Mutations in an antibody Fv designed against a DUF1330 protein

The target was a DUF1330 domain-containing protein from Bacteroidota, possibly a single domain of it, with this sequence: MIVYYINSYDIEDEAEFEKYPPKVRPLLEKYGAEVLASDTNALPVEGTARKMNAIIKFPSLEAALQCYNDPEYAAIKEIRHRSVKNCTMVLVKAFEKEL

The starting Fv was: VH: EVQLVQSGAEVKKPGASVKVSCKASGYTSTAYFIYWVRQAPGQGLEWIGEISVTTGKANFNEKFKSRATLTVDTSTSTAYLELSSLRSEDTAVYYCARRLPLDYWGQGTLVTVSS VL: DIQMTQSPSSLSASVGDRVTITCKASQNIELLLAWFQQKPGKAPKGLIYSANDLKSGVPSRFSGSGSGTDFTLTISSLQPEDFATYYCQQRFRHRLTFGQGTKVEIK

Folding the sequences together gives this model.
């Protein structure tokens, strides 16, 4: 039910990228999303790490997909596309907890 | 548990308006959408429109855009559909549904439009 | 608007049969399709979200597949309680159009 976006990328144009978080925040609120982590200087442990790493919780897979495909995100997404590189965004399901 | 309870059946004359209510209860989430669907006797499901409770903005099926109004009163957790200029073909059961994270449906409201 | 063409419109089947219902979207809707079951006099009930995500509590004999424009609902072994009308609904970009429905009847 609950899913997480695991987003990683390198910020190439910091001035342009600064425009992105304030514009995306209202959209995340619209879909009940919660930013669990947003770290621009993540500690590499193994492999080739990206500098920016974020974990964003959504209440369902549909909410996460609807947010990405919202027409309001189209222009906001372009800010990210032109200001970052090596971007991956994946959706992972929360464990069904059994204790 | 999430529940949507709709207002009771309505009988209207052509040209009138109807306002159907949909009261949500049983959860604490502040971000969701309410959409409205109707079903004429013996017919399929027809989407009317959707409203975000966070922004108050609505989207409509073009067929209904000139006659339908969607509102939400967040203080009472109640959504409303108002449909104006009623005709006999508007006779249907009207449902509200919440989506995100899942869909929960109201029990339906029969609206009968008769001359 | 995005049009959903659902087929067949009706079918007759026996308990234990495998039933397949299809929906075709007029444009790419990615995975943003839901399947609903409706029994006479009742509100629709969600079965599958995001094309293939089975709602908790729905029997595992129900499954969904597809992406883009072509989607399928499958009931692997039809049970007496499965005789109902089934609808697909696309949910792309806050437009929520239904297929015309498929009535599943006892043979």
């Amino acid at each position: 039910m609950i899913v997480y976006y695991i987003n990683s990328y390198d910020i190439e144009d910091e001035a342009e990228f600064e425009k992105y978080p304030p514009k995306v925040r209202p959209l995340l609120e619209k879909y009940g999303a919660e930013v669990l982590a947003s770290d621009t200087n993540a500690l590499p442990v193994e492999g080739t790490a990206r500098k920016m790493n974020a974990i964003i919780k959504f209440p369902s897979l549909e909410a996460a997909l609807q947010c990405y495909n919202d027409p309001e995100y189209a222009a906001i997404k372009e800010i990210r596309h032109r200001s970052v590189k090596n971007c991956t965004m994946v959706l992972v399901k929360a464990f069904e907890k059994e204790l | 548990e999430v529940q949507l309870v709709q207002s009771g059946a309505e009988v209207k004359k052509p040209g009138a308006s109807v306002k159907v209510s949909c009261k949500a209860s049983g959860y604490t989430s502040t971000a969701y959408f309410i959409y409205w669907v109707r079903q004429a006797p013996g017919q399929g499901l027809e989407w009317i429109g959707e409203i975000s409770v966070t922004t108050g903005k609505a989207n409509f099926n073009e067929k209904f855009k000139s006659r339908a109004t969607l509102t939400v009163d967040t203080s009472t957790s109640t959504a409303y559909l108002e449909l104006s200029s009623l005709r006999s073909e508007d006779t249907a059961v009207y449902y509200c549904a919440r989506r995100l994270p899942l869909d929960y449906w109201g029990q339906g409201t029969l609206v009968t439009v008769s001359s | 608007d995005i049009q959903m063409t659902q087929s067949p419109s009706s079918l007759s089947a026996s308990v234990g049969d495998r039933v397949t219902i299809t929906c075709k979207a007029s444009q790419n809707i990615e995975l943003l399709l839901a399947w609903f079951q409706q029994k006479p006099g009742k509100a629709p009930k969600g079965l599958i979200y995001s094309a293939n995500d089975l709602k908790s509590g729905v029997p595992s004999r129900f499954s969904g597949s597809g992406s883009g424009t072509d989607f399928t609902l499958t009931i692997s072994s039809l049970q007496p309680e499965d005789f109902a009308t089934y609808y697909c609904q696309q949910r792309f970009r806050h437009r929520l159009t239904f297929g015309q429905g498929t009535k599943v009847e006892i043979k």

The site was largely helical, comprising Glu29 to Tyr31 and much of the stretch from Pro59 to Glu72. It combined the nonpolar side chains of Pro59, Leu61, Leu65 and Pro71 with the acids Glu62, Asp70 and Glu72. All structures and outcomes described here were computed, and no affinity was measured. Numbering is sequential along each chain. Binder residues carry the prefix VH or VL, and residues without one belong to the target.

VH A31P with VL R91Q was expected to weaken binding greatly relative to the starting design. VH Ala31, in CDR-H1, had only grazed Glu29 to Gly32, whereas VL Arg91, in CDR-L3, had formed a salt bridge with Glu62 and a backbone hydrogen bond to Gln66. The variant could not be placed reliably. Loss of the charge is a plausible cause, but proline may also have distorted CDR-H1.

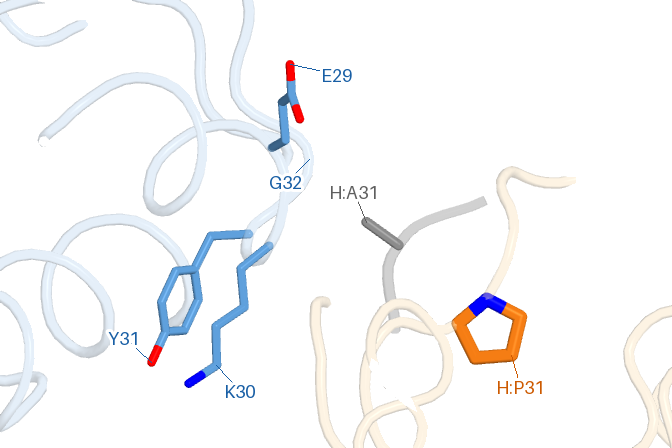
VH A31P near target Glu29 to Gly32, with the variant laid onto the earlier pose (old side chain gray, new orange, target residues blue). Here and below, any dashes link polar atoms that lie close in one sampled model; the text goes by what most predictions agree on, which may be fewer bonds.

Predicted binding strength for the VH R99Y variant seemed level with the starting design, which was kept. This CDR-H3 arginine had formed a salt bridge with Glu62, while tyrosine merely brushed Gln66. That bridge appeared dispensable, perhaps because VL Arg91 also paired with Glu62.

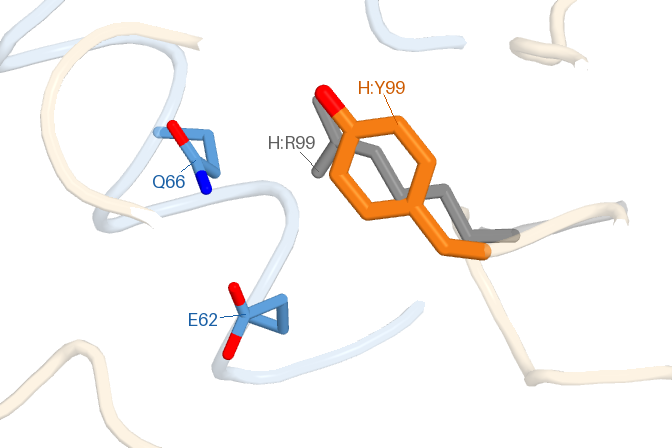
VH R99Y with target Glu62 and Gln66.

For VL L32T, the predicted affinity was severely compromised. The CDR-L1 leucine had rested against Leu65 and Gln66, and no dependable binding orientation emerged with threonine. A shorter, more polar side chain probably could not cover this helical surface.

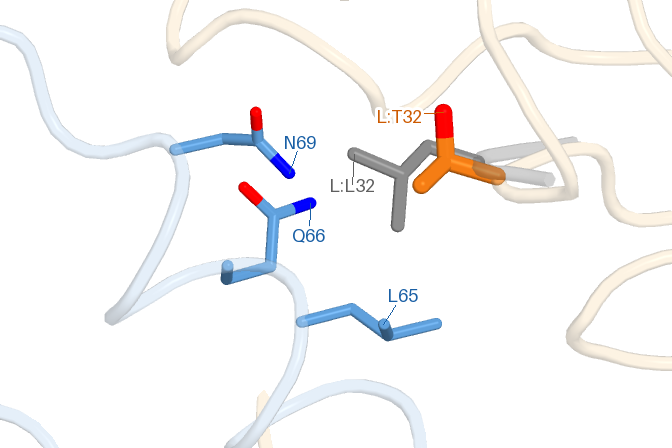
VL L32T, laid onto the earlier pose, with target Leu65, Gln66 and Asn69.

The VL D53F variant was compared with the starting design, and its modelled binding was judged worse. The CDR-L2 aspartate had lain at the margin of Leu61 and Lys93, and the pose became uncertain with phenylalanine. Such faint contacts explain little, although an acid may suit the neighborhood of Lys93.

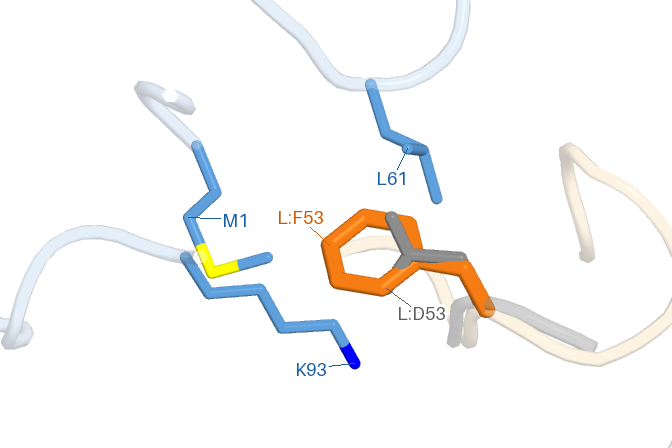
VL D53F with target Met1, Leu61 and Lys93.

Predicted binding after VH T55D was stronger, and this became the best design so far. The CDR-H2 threonine had made no persistent contact. Aspartate formed a salt bridge with Lys30, despite lying near the like charge of Glu72, and VH Lys57 gained a bridge to Glu72. Complementary charges along this edge probably outweighed the repulsion.

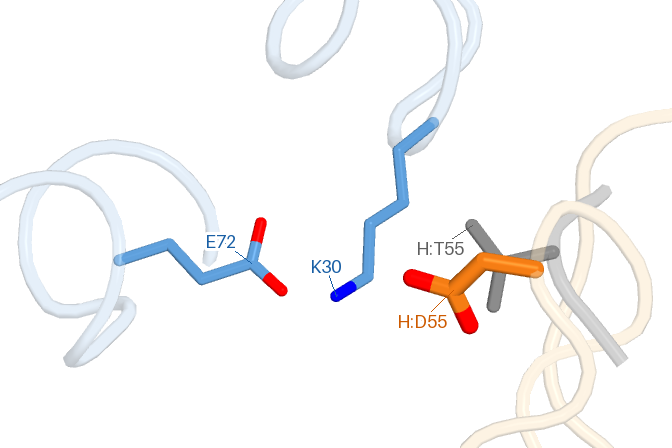
VH T55D with target Lys30 and Glu72.

VH P101D with VL D53E was expected to weaken binding relative to the best design so far. VH Pro101, in CDR-H3, had sat against Pro59 and hydrogen-bonded to Ser60 through its backbone, but aspartate scarcely reached either. VL Asp53, which by now touched Leu61 and formed a salt bridge with Lys93, gave way to a glutamate that only skimmed Met1 and Leu61.

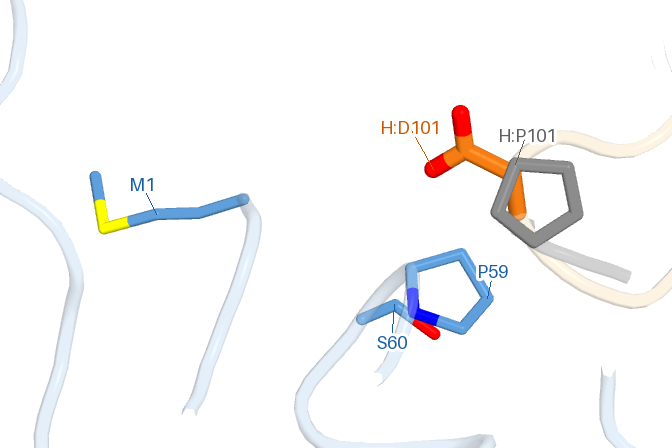
VH P101D with target Met1, Pro59 and Ser60.

Predicted binding strength for VH P101D alone also seemed lower than for the best design so far. The same contacts with Pro59 and Ser60 faded, and a new backbone hydrogen bond from VH Leu100 to Ser60 did not make up for them. A rigid, nonpolar ring apparently suited Pro59 better than a carboxylate. This mutation could thus account for the preceding result without VL D53E.

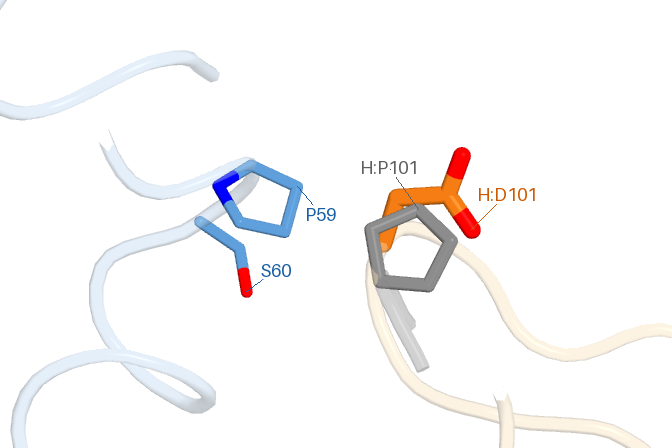
VH P101D with target Pro59 and Ser60.

For VL L96F, the predicted affinity was improved, and the mutation was carried forward. Neither side chain at this CDR-L3 position touched the target consistently, but VH Leu102 and VL Arg91 gained close contact with Glu62. The effect was presumably indirect, with the larger ring perhaps supporting the neighboring loops.

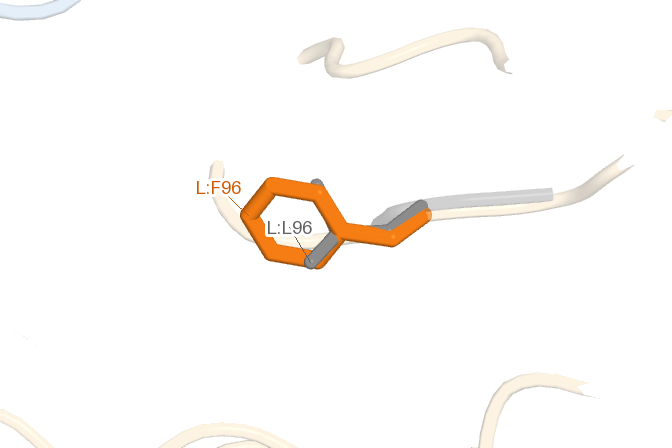
VL L96F, with no target residue close enough to be drawn.

The VL R91N variant was assessed against the best design so far, and its computed binding was judged far worse. Arginine had lain against Glu62 and formed a salt bridge with it. Asparagine hydrogen-bonded to Glu62 and Gln66 and kept the backbone bond to Gln66, while VH Arg99 bridged to Glu62. These replacements did not suffice, suggesting a need for the reach and charge of arginine at this particular position.

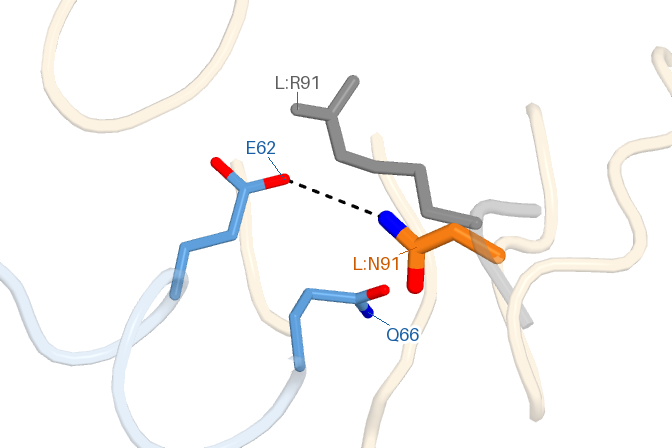
VL R91N with target Glu62 and Gln66.

Predicted binding after VL R93P/H94Y was stronger, making this the best design so far. In CDR-L3, VL Arg93 had touched Pro71, whereas proline settled against Gln66, Asn69 and Asp70. Tyrosine retained the histidine's hydrogen bond and close contact with Asp70, lost its bond to Tyr31 and added contact with Pro71. The gain came despite loss of the bridge between VH Asp55 and Lys30. A stiffer, closer-fitting loop may explain it, but neither mutation was tested alone.

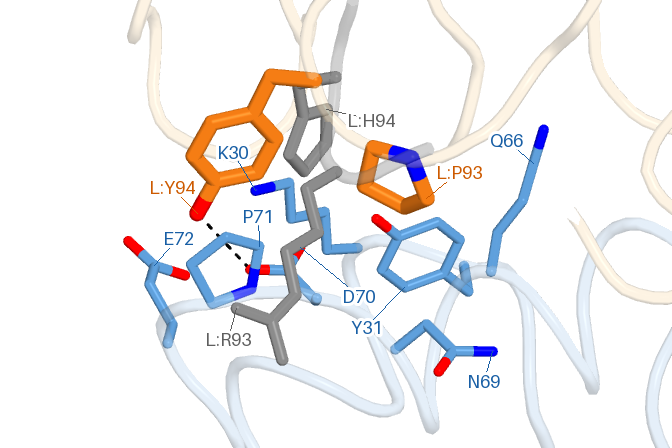
VL R93P/H94Y with target Lys30, Tyr31, Gln66 and Asn69 to Glu72.

VH K57Y with VL P93N was expected to weaken binding sharply. VH Lys57, in CDR-H2, had paired with Glu72, and VL Pro93 had fitted against Gln66, Asn69 and Asp70. Neither replacement held a lasting contact, and VL Tyr94 lost its hydrogen bond to Asp70. Either the missing charge or the altered loop could have been responsible.

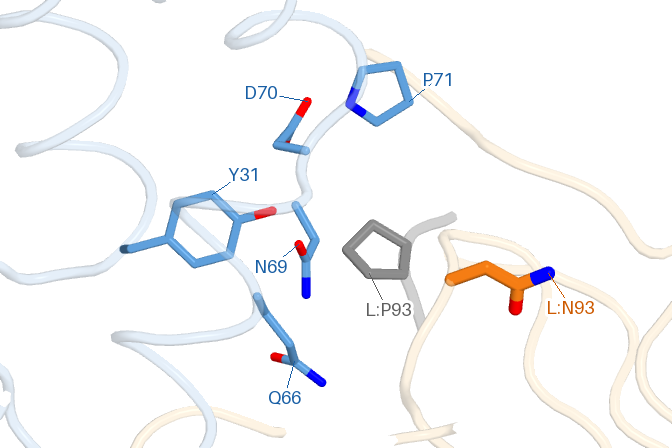
VL P93N with target Tyr31, Gln66 and Asn69 to Pro71.

Predicted binding strength for the VL Y49F variant seemed level with the best design so far, and the mutation was not retained. Both aromatic residues at this framework position made only glancing contact with Glu62, so the hydroxyl probably contributed little.

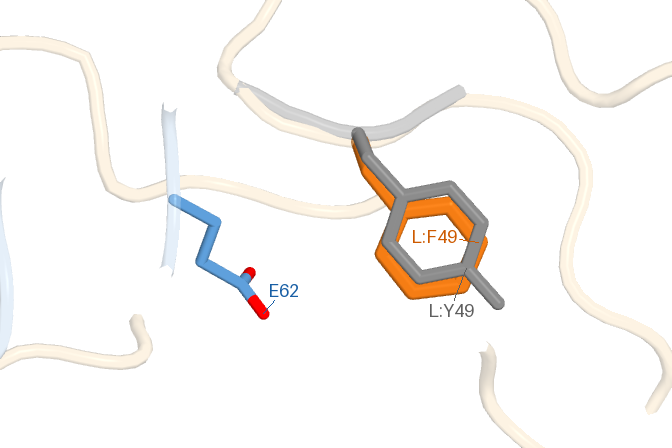
VL Y49F with target Glu62.

For VL L31R/P93M, the predicted affinity was severely compromised. VL Leu31, in CDR-L1, had lain against Leu65, while arginine hardly reached Leu61. Methionine kept none of the proline's contacts, and VL Tyr94 lost its hold on Asp70. Both a nonpolar contact and the CDR-L3 fit were disturbed, and their shares of the loss could not be separated.

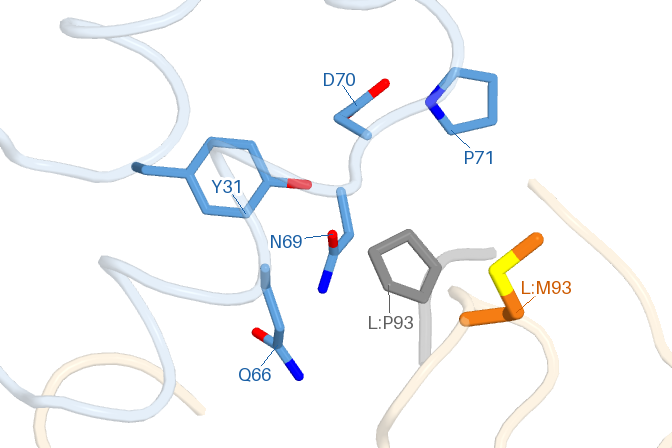
VL P93M with target Tyr31, Gln66 and Asn69 to Pro71.

The VL L31R/L32I variant was compared with the best design so far, and its modelled binding was judged far worse. Arginine again gave up Leu65. Isoleucine touched Glu62 and Leu65, as leucine had, but exchanged Gln66 for Leu61, and VL Glu30 lost its hydrogen bond to Asn69. The recurrence of VL L31R suggested that a charge fits poorly beside Leu65, although isoleucine's different branching may also have mattered.

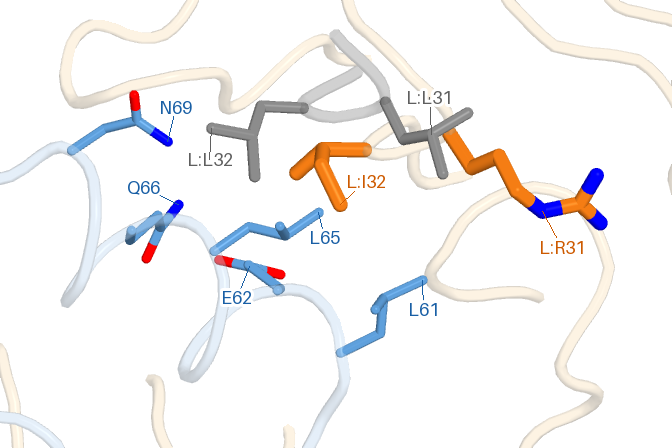
VL L31R/L32I with target Leu61, Glu62, Leu65, Gln66 and Asn69.

Predicted binding after VL S50L/P93I was much weaker. VL Ser50, in CDR-L2, had touched Leu61 and hydrogen-bonded to the backbone of Glu62. Leucine contacted both residues but had no hydroxyl for that bond. Isoleucine touched Pro71 in place of Gln66, Asn69 and Asp70. Added nonpolar bulk apparently did not replace the earlier fit, though neither mutation was isolated.

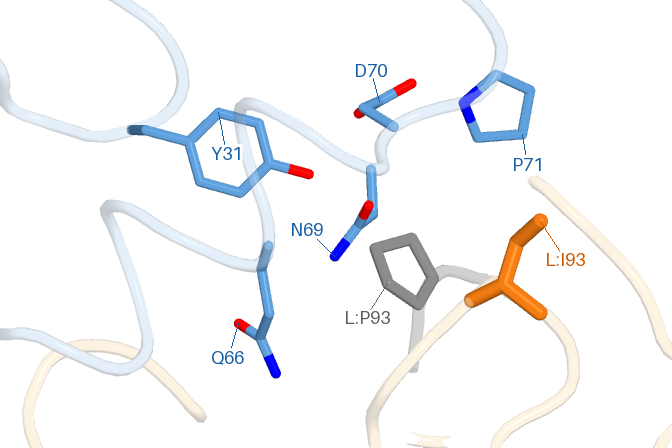
VL P93I with target Tyr31, Gln66 and Asn69 to Pro71.

VL L32S was expected to weaken binding greatly. Leucine had spanned Glu62, Leu65 and Gln66, whereas serine made no stable contact, and VL Ser50 lost its hydrogen bond to the Glu62 backbone. As with threonine, a small polar residue probably left this surface uncovered.

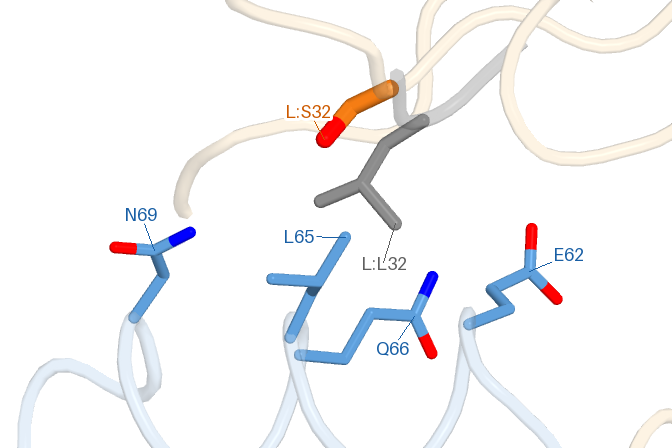
VL L32S with target Glu62, Leu65, Gln66 and Asn69.

The best design overall carried VH T55D and VL R93P/H94Y/L96F. It had a confidently modelled interface and was predicted to bind far better than the starting Fv. Its sequence was: VH: EVQLVQSGAEVKKPGASVKVSCKASGYTSTAYFIYWVRQAPGQGLEWIGEISVTDGKANFNEKFKSRATLTVDTSTSTAYLELSSLRSEDTAVYYCARRLPLDYWGQGTLVTVSS VL: DIQMTQSPSSLSASVGDRVTITCKASQNIELLLAWFQQKPGKAPKGLIYSANDLKSGVPSRFSGSGSGTDFTLTISSLQPEDFATYYCQQRFPYRFTFGQGTKVEIK

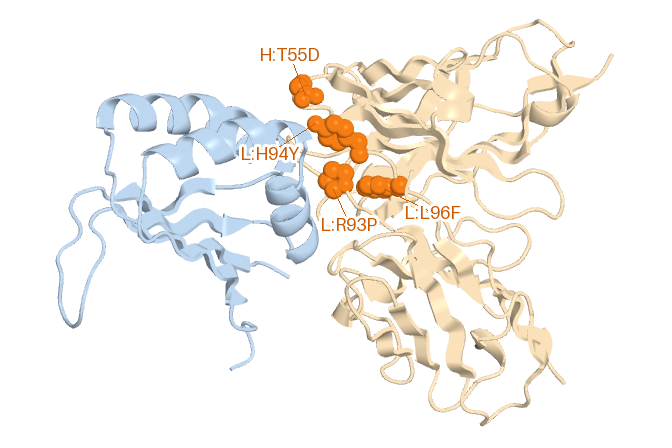
The final complex, with the target pale blue, the binder pale orange and side chains that differ from the start shown as orange spheres.

Taken together, the predictions favored a binder anchored on the helix bearing Glu62, Leu65 and Gln66. The clearest preferences were for a long cationic side chain at VL 91, paired with Glu62, and a sizeable aliphatic one at VL 32. Proline at VH 101 suited Pro59, and proline and tyrosine at VL 93 and 94 jointly suited Asn69 to Pro71. Aspartate at VH 55 was favored, although its bridge to Lys30 did not persist, as was phenylalanine at VL 96 behind the interface. Less certainly, since they were changed only in pairs, the models supported leucine at VL 31 against Leu65, serine at VL 50 beside the Glu62 backbone and lysine at VH 57 facing Glu72.

The predictions disfavored small polar residues at VL 32, neutral amides at VL 91, aspartate at VH 101, phenylalanine at VL 53 and every combination that introduced VL Arg31 or removed VL Pro93. Tyrosine at VH 99 and phenylalanine at VL 49 were tolerated without predicted gain.